# Substitutions at the interface between a minibinder and a PTS IIA subunit

The surface covered by the binder combined a hydrophobic patch, formed where loops met a glycine-bearing helix, with a rim of histidines and charged side chains. It belonged to subunit IIA of a Lactobacillus PTS sugar transporter.

Target sequence: MAKFTKNDIQLKVEASDCFDAIQKSADLLIASNAITENYVKEIFATYKKFGPYFVIAPGIALAHSRPSKSVRHKAISLITLKSPINFGNKENDPVFIVCVIASTNGNDHIALLKQLGQFLGIRNNIEFLKRAEGQKDVCKIVTLLNKKWEE

Starting binder sequence: EEEEEEEEEEEEELEELMREFRRLLRGGPSEEEIREFLERFIRFLKRILRRSGDDKVRALIMLLRAAIDEEEMIKLIKYAFRVLLKRFRRRRR

In silico complex, binder last:
Amino acid sequence: MAKFTKNDIQLKVEASDCFDAIQKSADLLIASNAITENYVKEIFATYKKFGPYFVIAPGIALAHSRPSKSVRHKAISLITLKSPINFGNKENDPVFIVCVIASTNGNDHIALLKQLGQFLGIRNNIEFLKRAEGQKDVCKIVTLLNKKWEE
Amino acid sequence: EEEEEEEEEEEEELEELMREFRRLLRGGPSEEEIREFLERFIRFLKRILRRSGDDKVRALIMLLRAAIDEEEMIKLIKYAFRVLLKRFRRRRR
Repeated sequence: MAKFTKNDIQLKVEASDCFDAIQKSADLLIASNAITENYVKEIFATYKKFGPYFVIAPGIALAHSRPSKSVRHKAISLITLKSPINFGNKENDPVFIVCVIASTNGNDHIALLKQLGQFLGIRNNIEFLKRAEGQKDVCKIVTLLNKKWEE
Repeated sequence: EEEEEEEEEEEEELEELMREFRRLLRGGPSEEEIREFLERFIRFLKRILRRSGDDKVRALIMLLRAAIDEEEMIKLIKYAFRVLLKRFRRRRR
């Protein structure tokens, strides 16, 4: 399970397209030294090969690749977009929540998916993310993301 | 009472899906065959979600859709089975 800090979250981000949105979410993990730019290239390659598979629910993208040497340690970032963006998934577009998930092994990868899915699976959390802005809301999101929920 | 009957039917359907998945794996399935099973399983979960509004079921659907490849699909399907069995056990009297 990853421990979120406020540095992993950015609200109301402006992005020009889906690649820019993914990059801006990933930039938080580059800044924290969790991943290199090569990991972002791996995410883009996976997207180009398989399409927008990581648009997993209405409004939500979980951009990721397989566990990678381009990941220094497991991490998750979350951004919300000021204006929703189409990622090419007709069922779930437009997207306003863009997460990047990075892991070094398969067990951590699954655990990060579980952690984030438990948070995003709660409808009230999604509604809160739609309106969230400012550092008070970032702190609240960090608290919710760090909750143990698995029960 | 009506909800209890629906939960029993859902548990029976889950057990059948589990048996189908085990048979599928024994047969050396292609990635496409596993993905077809995954989509059937997601449709089952969506029915439970529509009836119950259960956030844990919503989270399972998101988790399953995030799978990149065959290995992740299998691991996540097995995980979802465990969570759902635990859920039905907790709801039984």

The 93-residue binder laid its third helix across the patch, supported by helices 2 and 4 and the loop leading into helix 4. Every structure and every effect on binding described here was predicted computationally, and none was measured. Each variant was made from, and compared with, the best design so far, called the template.

## Helix 3 and its surroundings

The first variant combined L49E and M62I. Binder L49, in helix 2, had no stable contact, whereas M62, in helix 3, lay against target I56, A57, I60, L120 and G121. The pair was computed to be favorable and became the template. E49 formed a salt bridge with target R123, which also engaged binder G53, D55 and R58, while I62 retained target I56 and L120. Better pairing of the arginine or the more rigid isoleucine may have helped, but their effects were not separated.

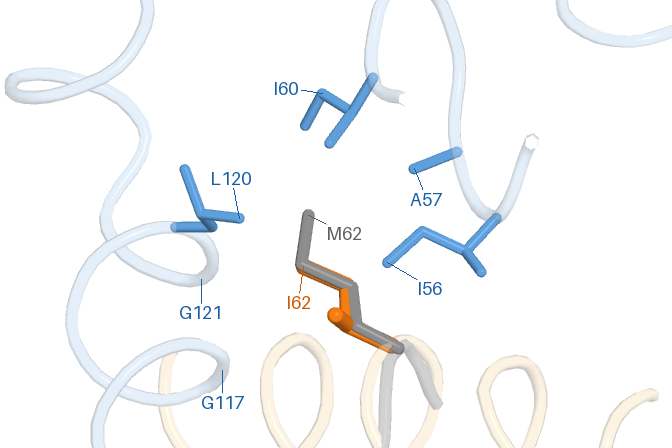
M62I, with the old side chain gray, the new one orange, and target residues including I56, A57, I60 and L120 blue. Throughout, dashed lines are the polar contacts of just the one model drawn; the description keeps to bonds found in a majority of the models.

K86R replaced a helix 4 lysine that made no lasting contact with the target. Predicted affinity was essentially unchanged, and the template was kept. The arginine only grazed target E151, apparently too little to matter.

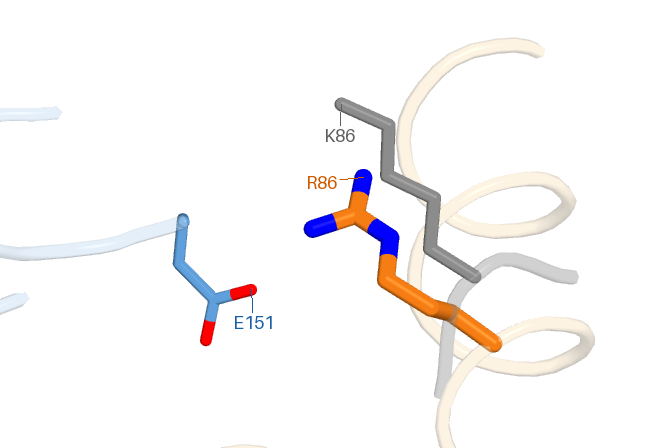
K86R beside target E151.

A59L and I62V both altered helix 3, where A59 lightly touched target G117, Q118 and G121, and I62 rested on target I56 and L120. This variant ranked far lower and could not be placed reliably on the target. Glycines let helices approach closely, so leucine may have been too large there, while valine may have left the hydrophobic patch underfilled.

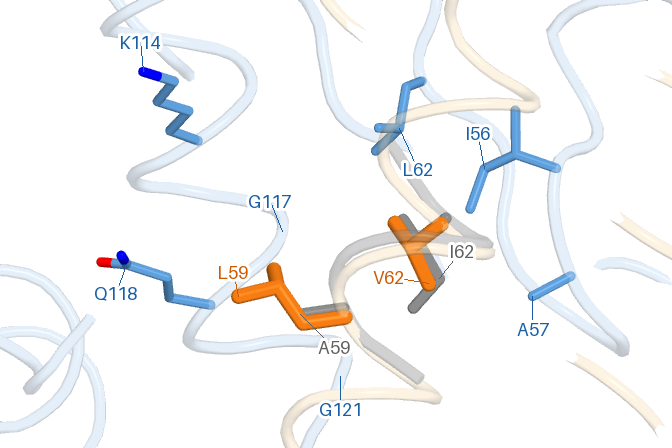
I62V and A59L near target I56, A57, G117, Q118 and G121.

R65K and D69E preserved charge at two salt bridges: binder R65 paired with target E91 and leaned on I56, and binder D69, in the loop, paired with target R66. The ranking hardly moved, and neither substitution was retained. E69 kept its bridge, whereas K65 exchanged the E91 pairing for a hydrogen bond to the target I56 backbone, possibly an even trade.

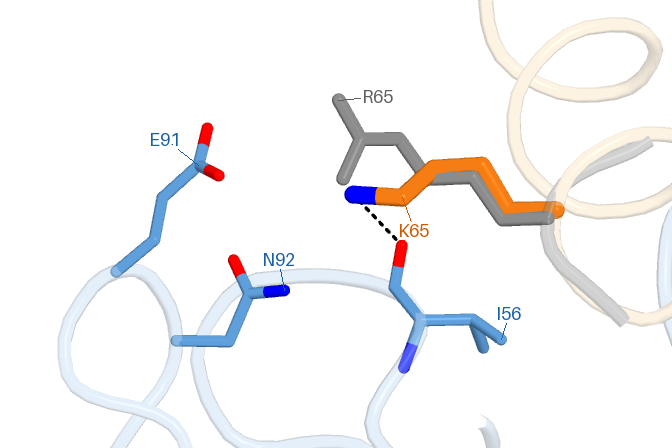
R65K with target I56, E91 and N92.

Another variant carried E49I, R58I, A59E and D69T. In the template, E49 and D69 paired with target R123 and R66, respectively, R58 contacted target G121 and R123, and A59 faced the glycine-bearing helix. Predicted affinity was lower. Both salt bridges disappeared, as did the hydrogen bond from binder R58 to the target G121 backbone, while E59 pressed against target G117 and Q118. Lost polar contacts and crowding were both plausible causes.

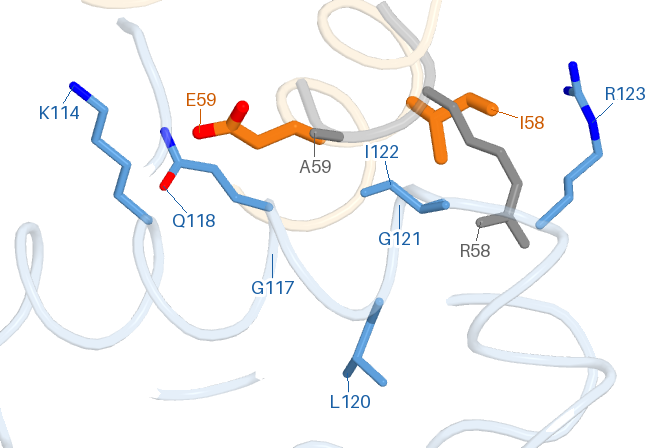
R58I and A59E along target G117, Q118, G121 and R123.

E49R, R58Q, I62Y and A66K changed two partners of target R123, the isoleucine on the hydrophobic patch, and an alanine with a backbone hydrogen bond to target H64. The set was computed to be strongly unfavorable, and no dependable binding mode emerged. Tyrosine and lysine may have overfilled the interface, and R49 would have brought positive charge toward target R123.

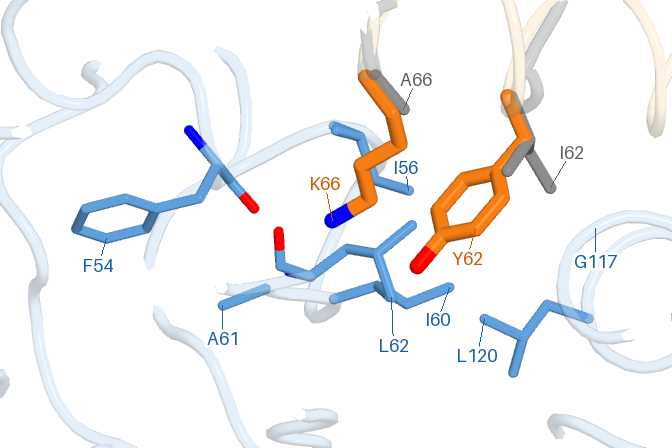
I62Y and A66K laid onto the template's pose, near target F54, I56, L62 and L120.

R58Q and R65D removed the binder arginines that contacted target G121 and R123 at one end of helix 3 and target I56 and E91 at the other. The variant ranked lower. Both new residues still touched the target, but the G121 hydrogen bond was gone, and target E91 lost its bridges to binder positions 65 and 46. Aspartate near E91 was probably repulsive, and a new bridge from binder E71 to target R66 evidently did not compensate.

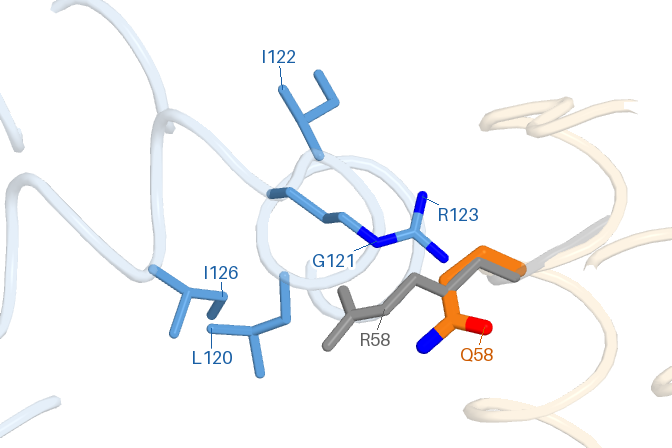
R58Q beside target L120, G121, I122 and R123.

A59L and A66D enlarged the alanines facing the target's glycine-bearing helix and H64, respectively. Predicted affinity was much lower, with no trustworthy pose from which to read contacts. Both sites may have lacked room, and burying an aspartate would also have cost it its hydration.

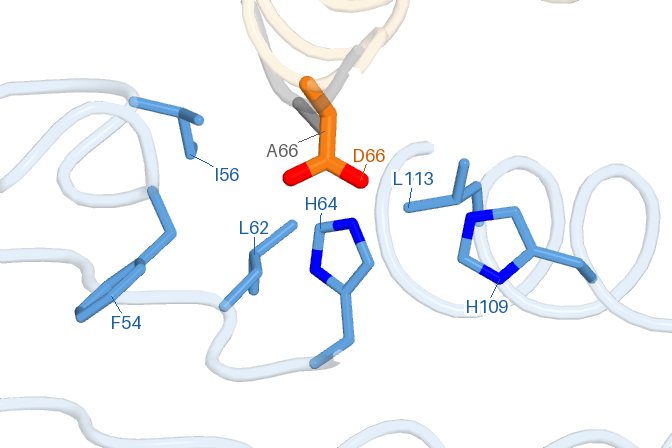
A66D among target L62, H64, H109 and L113.

K46Q, A59K, I62L and R90M were introduced together. Binder K46 bridged to target E91, A59 and I62 sat over the glycines and hydrophobic patch, and R90 had no persistent partner. This combination ranked far lower. The bridge was lost, L62 kept the isoleucine's partners, and K59 lay against target Q118, G121 and I122 as binder D55 lost contact with the latter two. The lysine may therefore have displaced its neighbor, although its share of the loss was unknown.

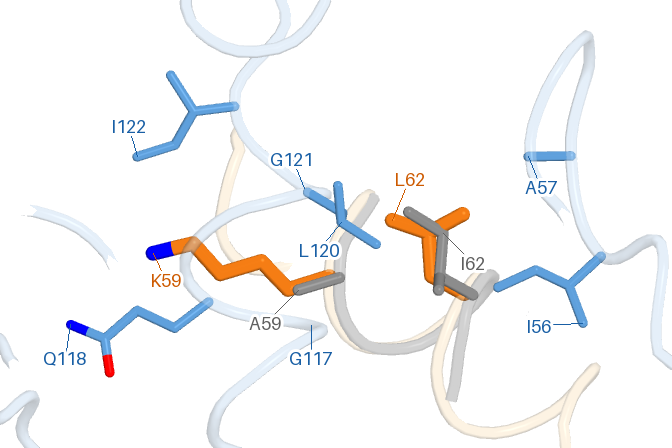
I62L and A59K with target I56, Q118, L120, G121 and I122.

## The loop and the flanking helices

D69Y and Y79F replaced the loop aspartate paired with target R66 and a helix 4 tyrosine resting on target K114. Predicted affinity was higher, and both were carried forward. Y69 settled against target F50 and Y53, and F79 reached target W149 while keeping K114. Binder E70 gained hydrogen bonds to target H64 and H109, as binder I68 and E72 gave up contacts there. Added aromatic packing was a reasonable explanation, though neither substitution was tested alone.

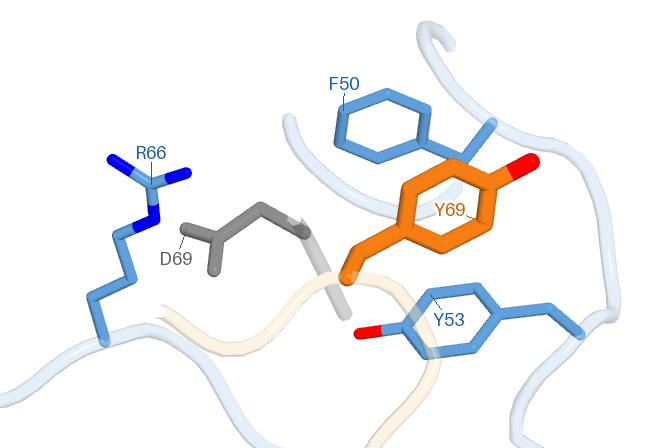
D69Y with target F50, Y53 and R66.

In helix 1, M18L altered a residue with no regular target contact. The substitution was computed to be neutral and was not kept. Leucine likewise found no partner on the target.

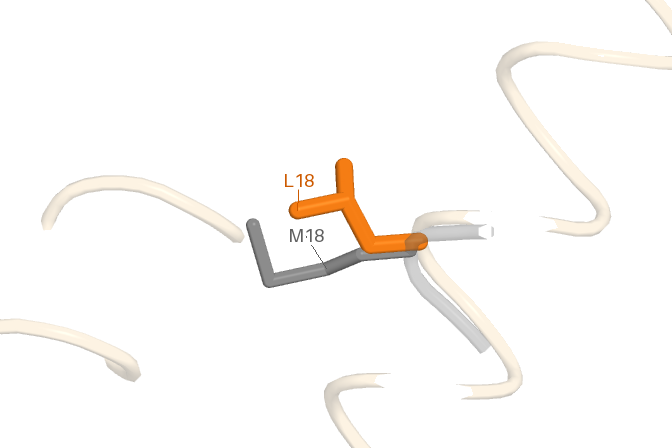
M18L, with no target residue near enough to be drawn.

L63A and Y69N shortened a helix 3 leucine lying on target L113 and K114 and the tyrosine on target F50 and Y53. The variant ranked about level with the template, which was retained. A63 kept only target L113, N69 made no stable contact, and binder E70 lost its histidine contacts. New packing by binder A66 and I68 may have compensated, suggesting that the loop had more than one workable arrangement.

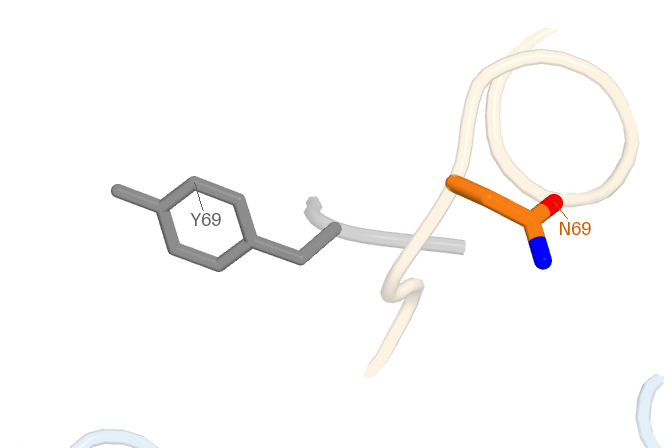
Y69N, with the old binder laid onto the new pose and no target residue within drawing distance.

A59L was then paired with E70D. In this template A59 touched target W149, and E70 hydrogen-bonded to target H64 and H109. The pair was computed to be unfavorable. D70 kept both hydrogen bonds but no longer lay against H109, and L59 added target G117 and Q118 while binder D55 lost target G121. Every variant enlarging position 59 had ranked lower, which pointed to crowding without isolating it.

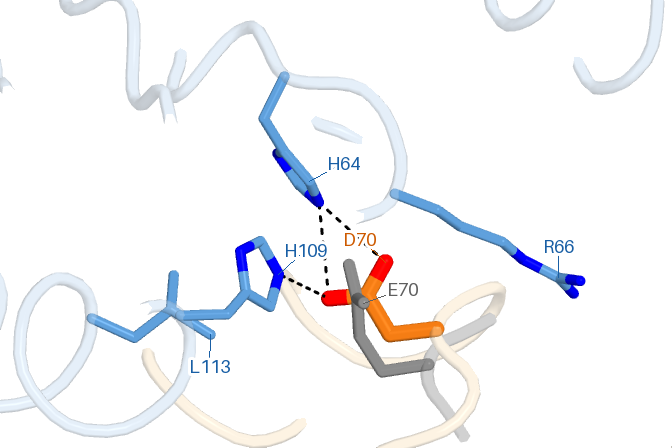
E70D near target H64, R66, H109 and L113.

## Helix 4 and the adjoining rim

K86R was tested again, with the lysine now just brushing target E151. Predicted affinity stayed about the same, leaving the template in place. R86 formed a salt bridge with E151, but such pairs often contribute little at a solvent-exposed edge.

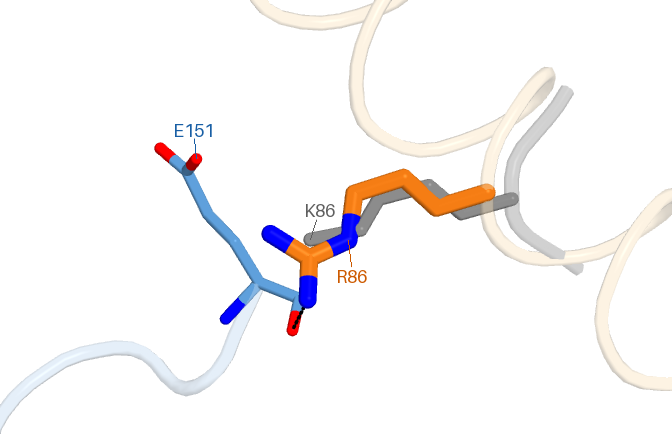
K86R and target E151.

L17F, E71D, F81I and K86R followed as a group. Binder L17 and F81 had no sustained target contacts, E71 touched and paired with target R66, and K86 lay near target E151. The variant ranked higher and became the template. D71 kept its salt bridge, R86 bridged to E151, and binder R65 regained target E91, while F17 and I81 stayed off the interface. Since K86R alone had been neutral, the other substitutions probably contributed, perhaps through packing within the binder.

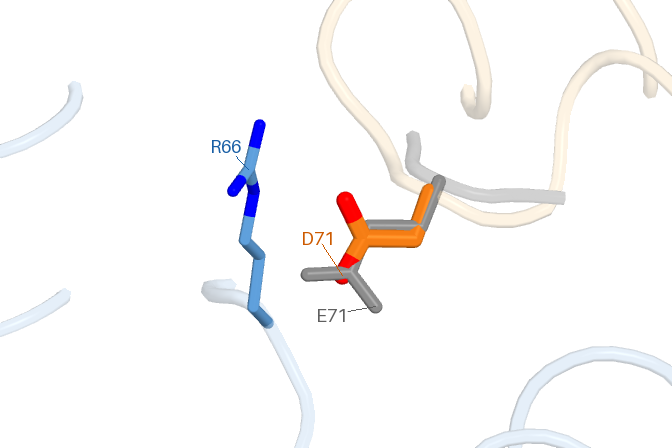
E71D beside target R66.

K75Q changed a helix 4 lysine lying against target I110. It was computed to be favorable and was carried forward. Q75 kept that contact, binder E72 met target H109, and binder R65 hydrogen-bonded to the target I56 backbone, although binder E31 and D71 lost bridges to target R66. A neutral amide may have been easier than a charge to accommodate beside the hydrophobic isoleucine.

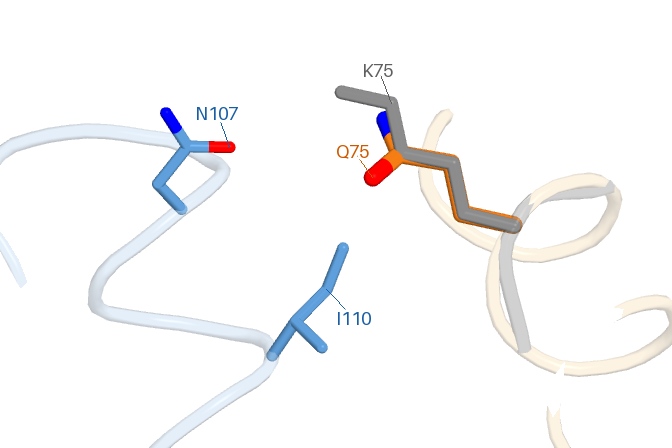
K75Q with target N107 and I110.

E15R and E70T replaced a helix 1 glutamate without a target partner and the loop glutamate bonded to target H64 and H109. Predicted affinity was similar, and the template stood. R15 remained off the interface, and T70 touched H109 without either hydrogen bond. Those bonds were either worth little or offset by other shifts, including a restored bridge from binder E31 to target R66.

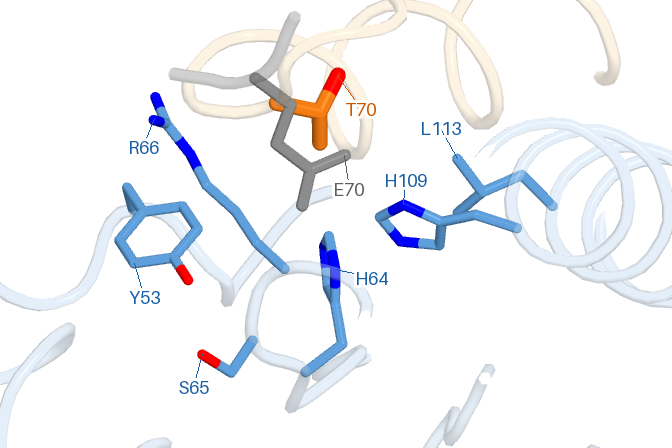
E70T among target Y53, H64, R66 and H109.

R58Q, A66R, E70F and E72D spanned the interface. Binder R58 had contacted target G121 and R123, A66 and E70 had bonded to the target's histidine site, and E72 had rested on target G106, H109 and I110. The variant ranked much lower and yielded no credible pose. As with lysine and aspartate, arginine may not have fitted at binder position 66, though the accompanying substitutions could also have been responsible.

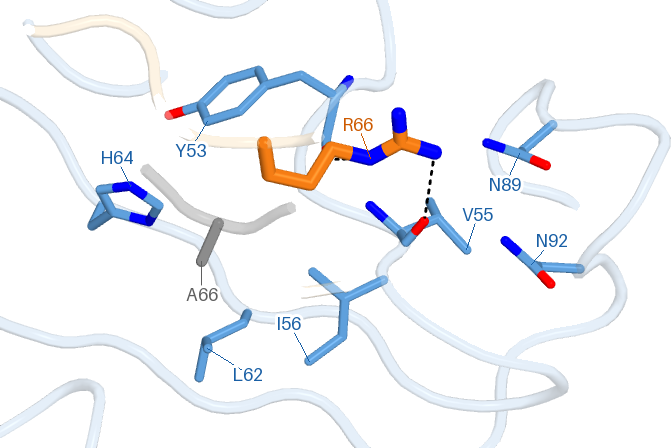
A66R near target Y53, I56, L62, H64 and N92.

## The interface as a whole

The best design was the template produced by K75Q, which also carried L17F, L49E, M62I, D69Y, E71D, Y79F, F81I and K86R. It ranked far higher than the starting binder, and its interface was predicted with confidence.

Final binder sequence: EEEEEEEEEEEEELEEFMREFRRLLRGGPSEEEIREFLERFIRFLKRIERRSGDDKVRALIILLRAAIYEDEMIQLIKFAIRVLLRRFRRRRR

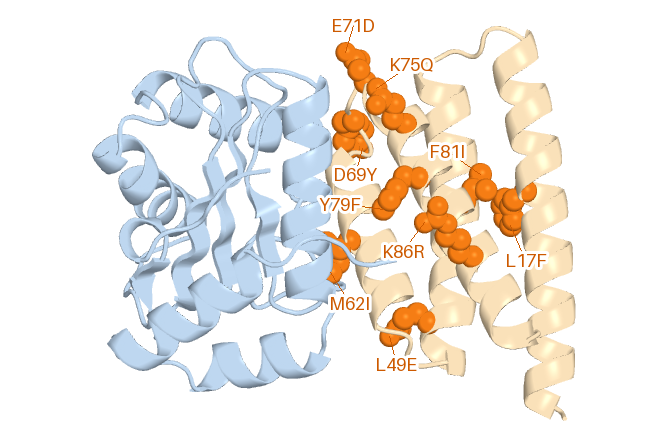
The final complex, with the target pale blue, the binder pale orange, and side chains that differ from the start as orange spheres.

The predictions favored a closely fitted helix 3, with isoleucine at binder position 62 on target I56 and L120, flanked by alanines at 59 and 66. Around this center, they favored complementary charges: binder E49 and D55 toward target R123, and binder K46 and R65 toward target E91, with lysine tolerated at 65. On helix 4, neutral Q75 beside target I110 was the only gain traced to a single substitution. Binder F79 against target K114 and W149, and Y69 against target F50 and Y53, were favored jointly, although the loop also tolerated N69 or T70.

The predictions disfavored variants that enlarged binder A59, put a charged residue at 66, replaced R58, or placed an acid at 65, as well as those with valine, leucine or tyrosine at 62. Each of these changes occurred alongside others, so the case for avoidance was strongest where the pattern recurred, above all at the two alanines of helix 3.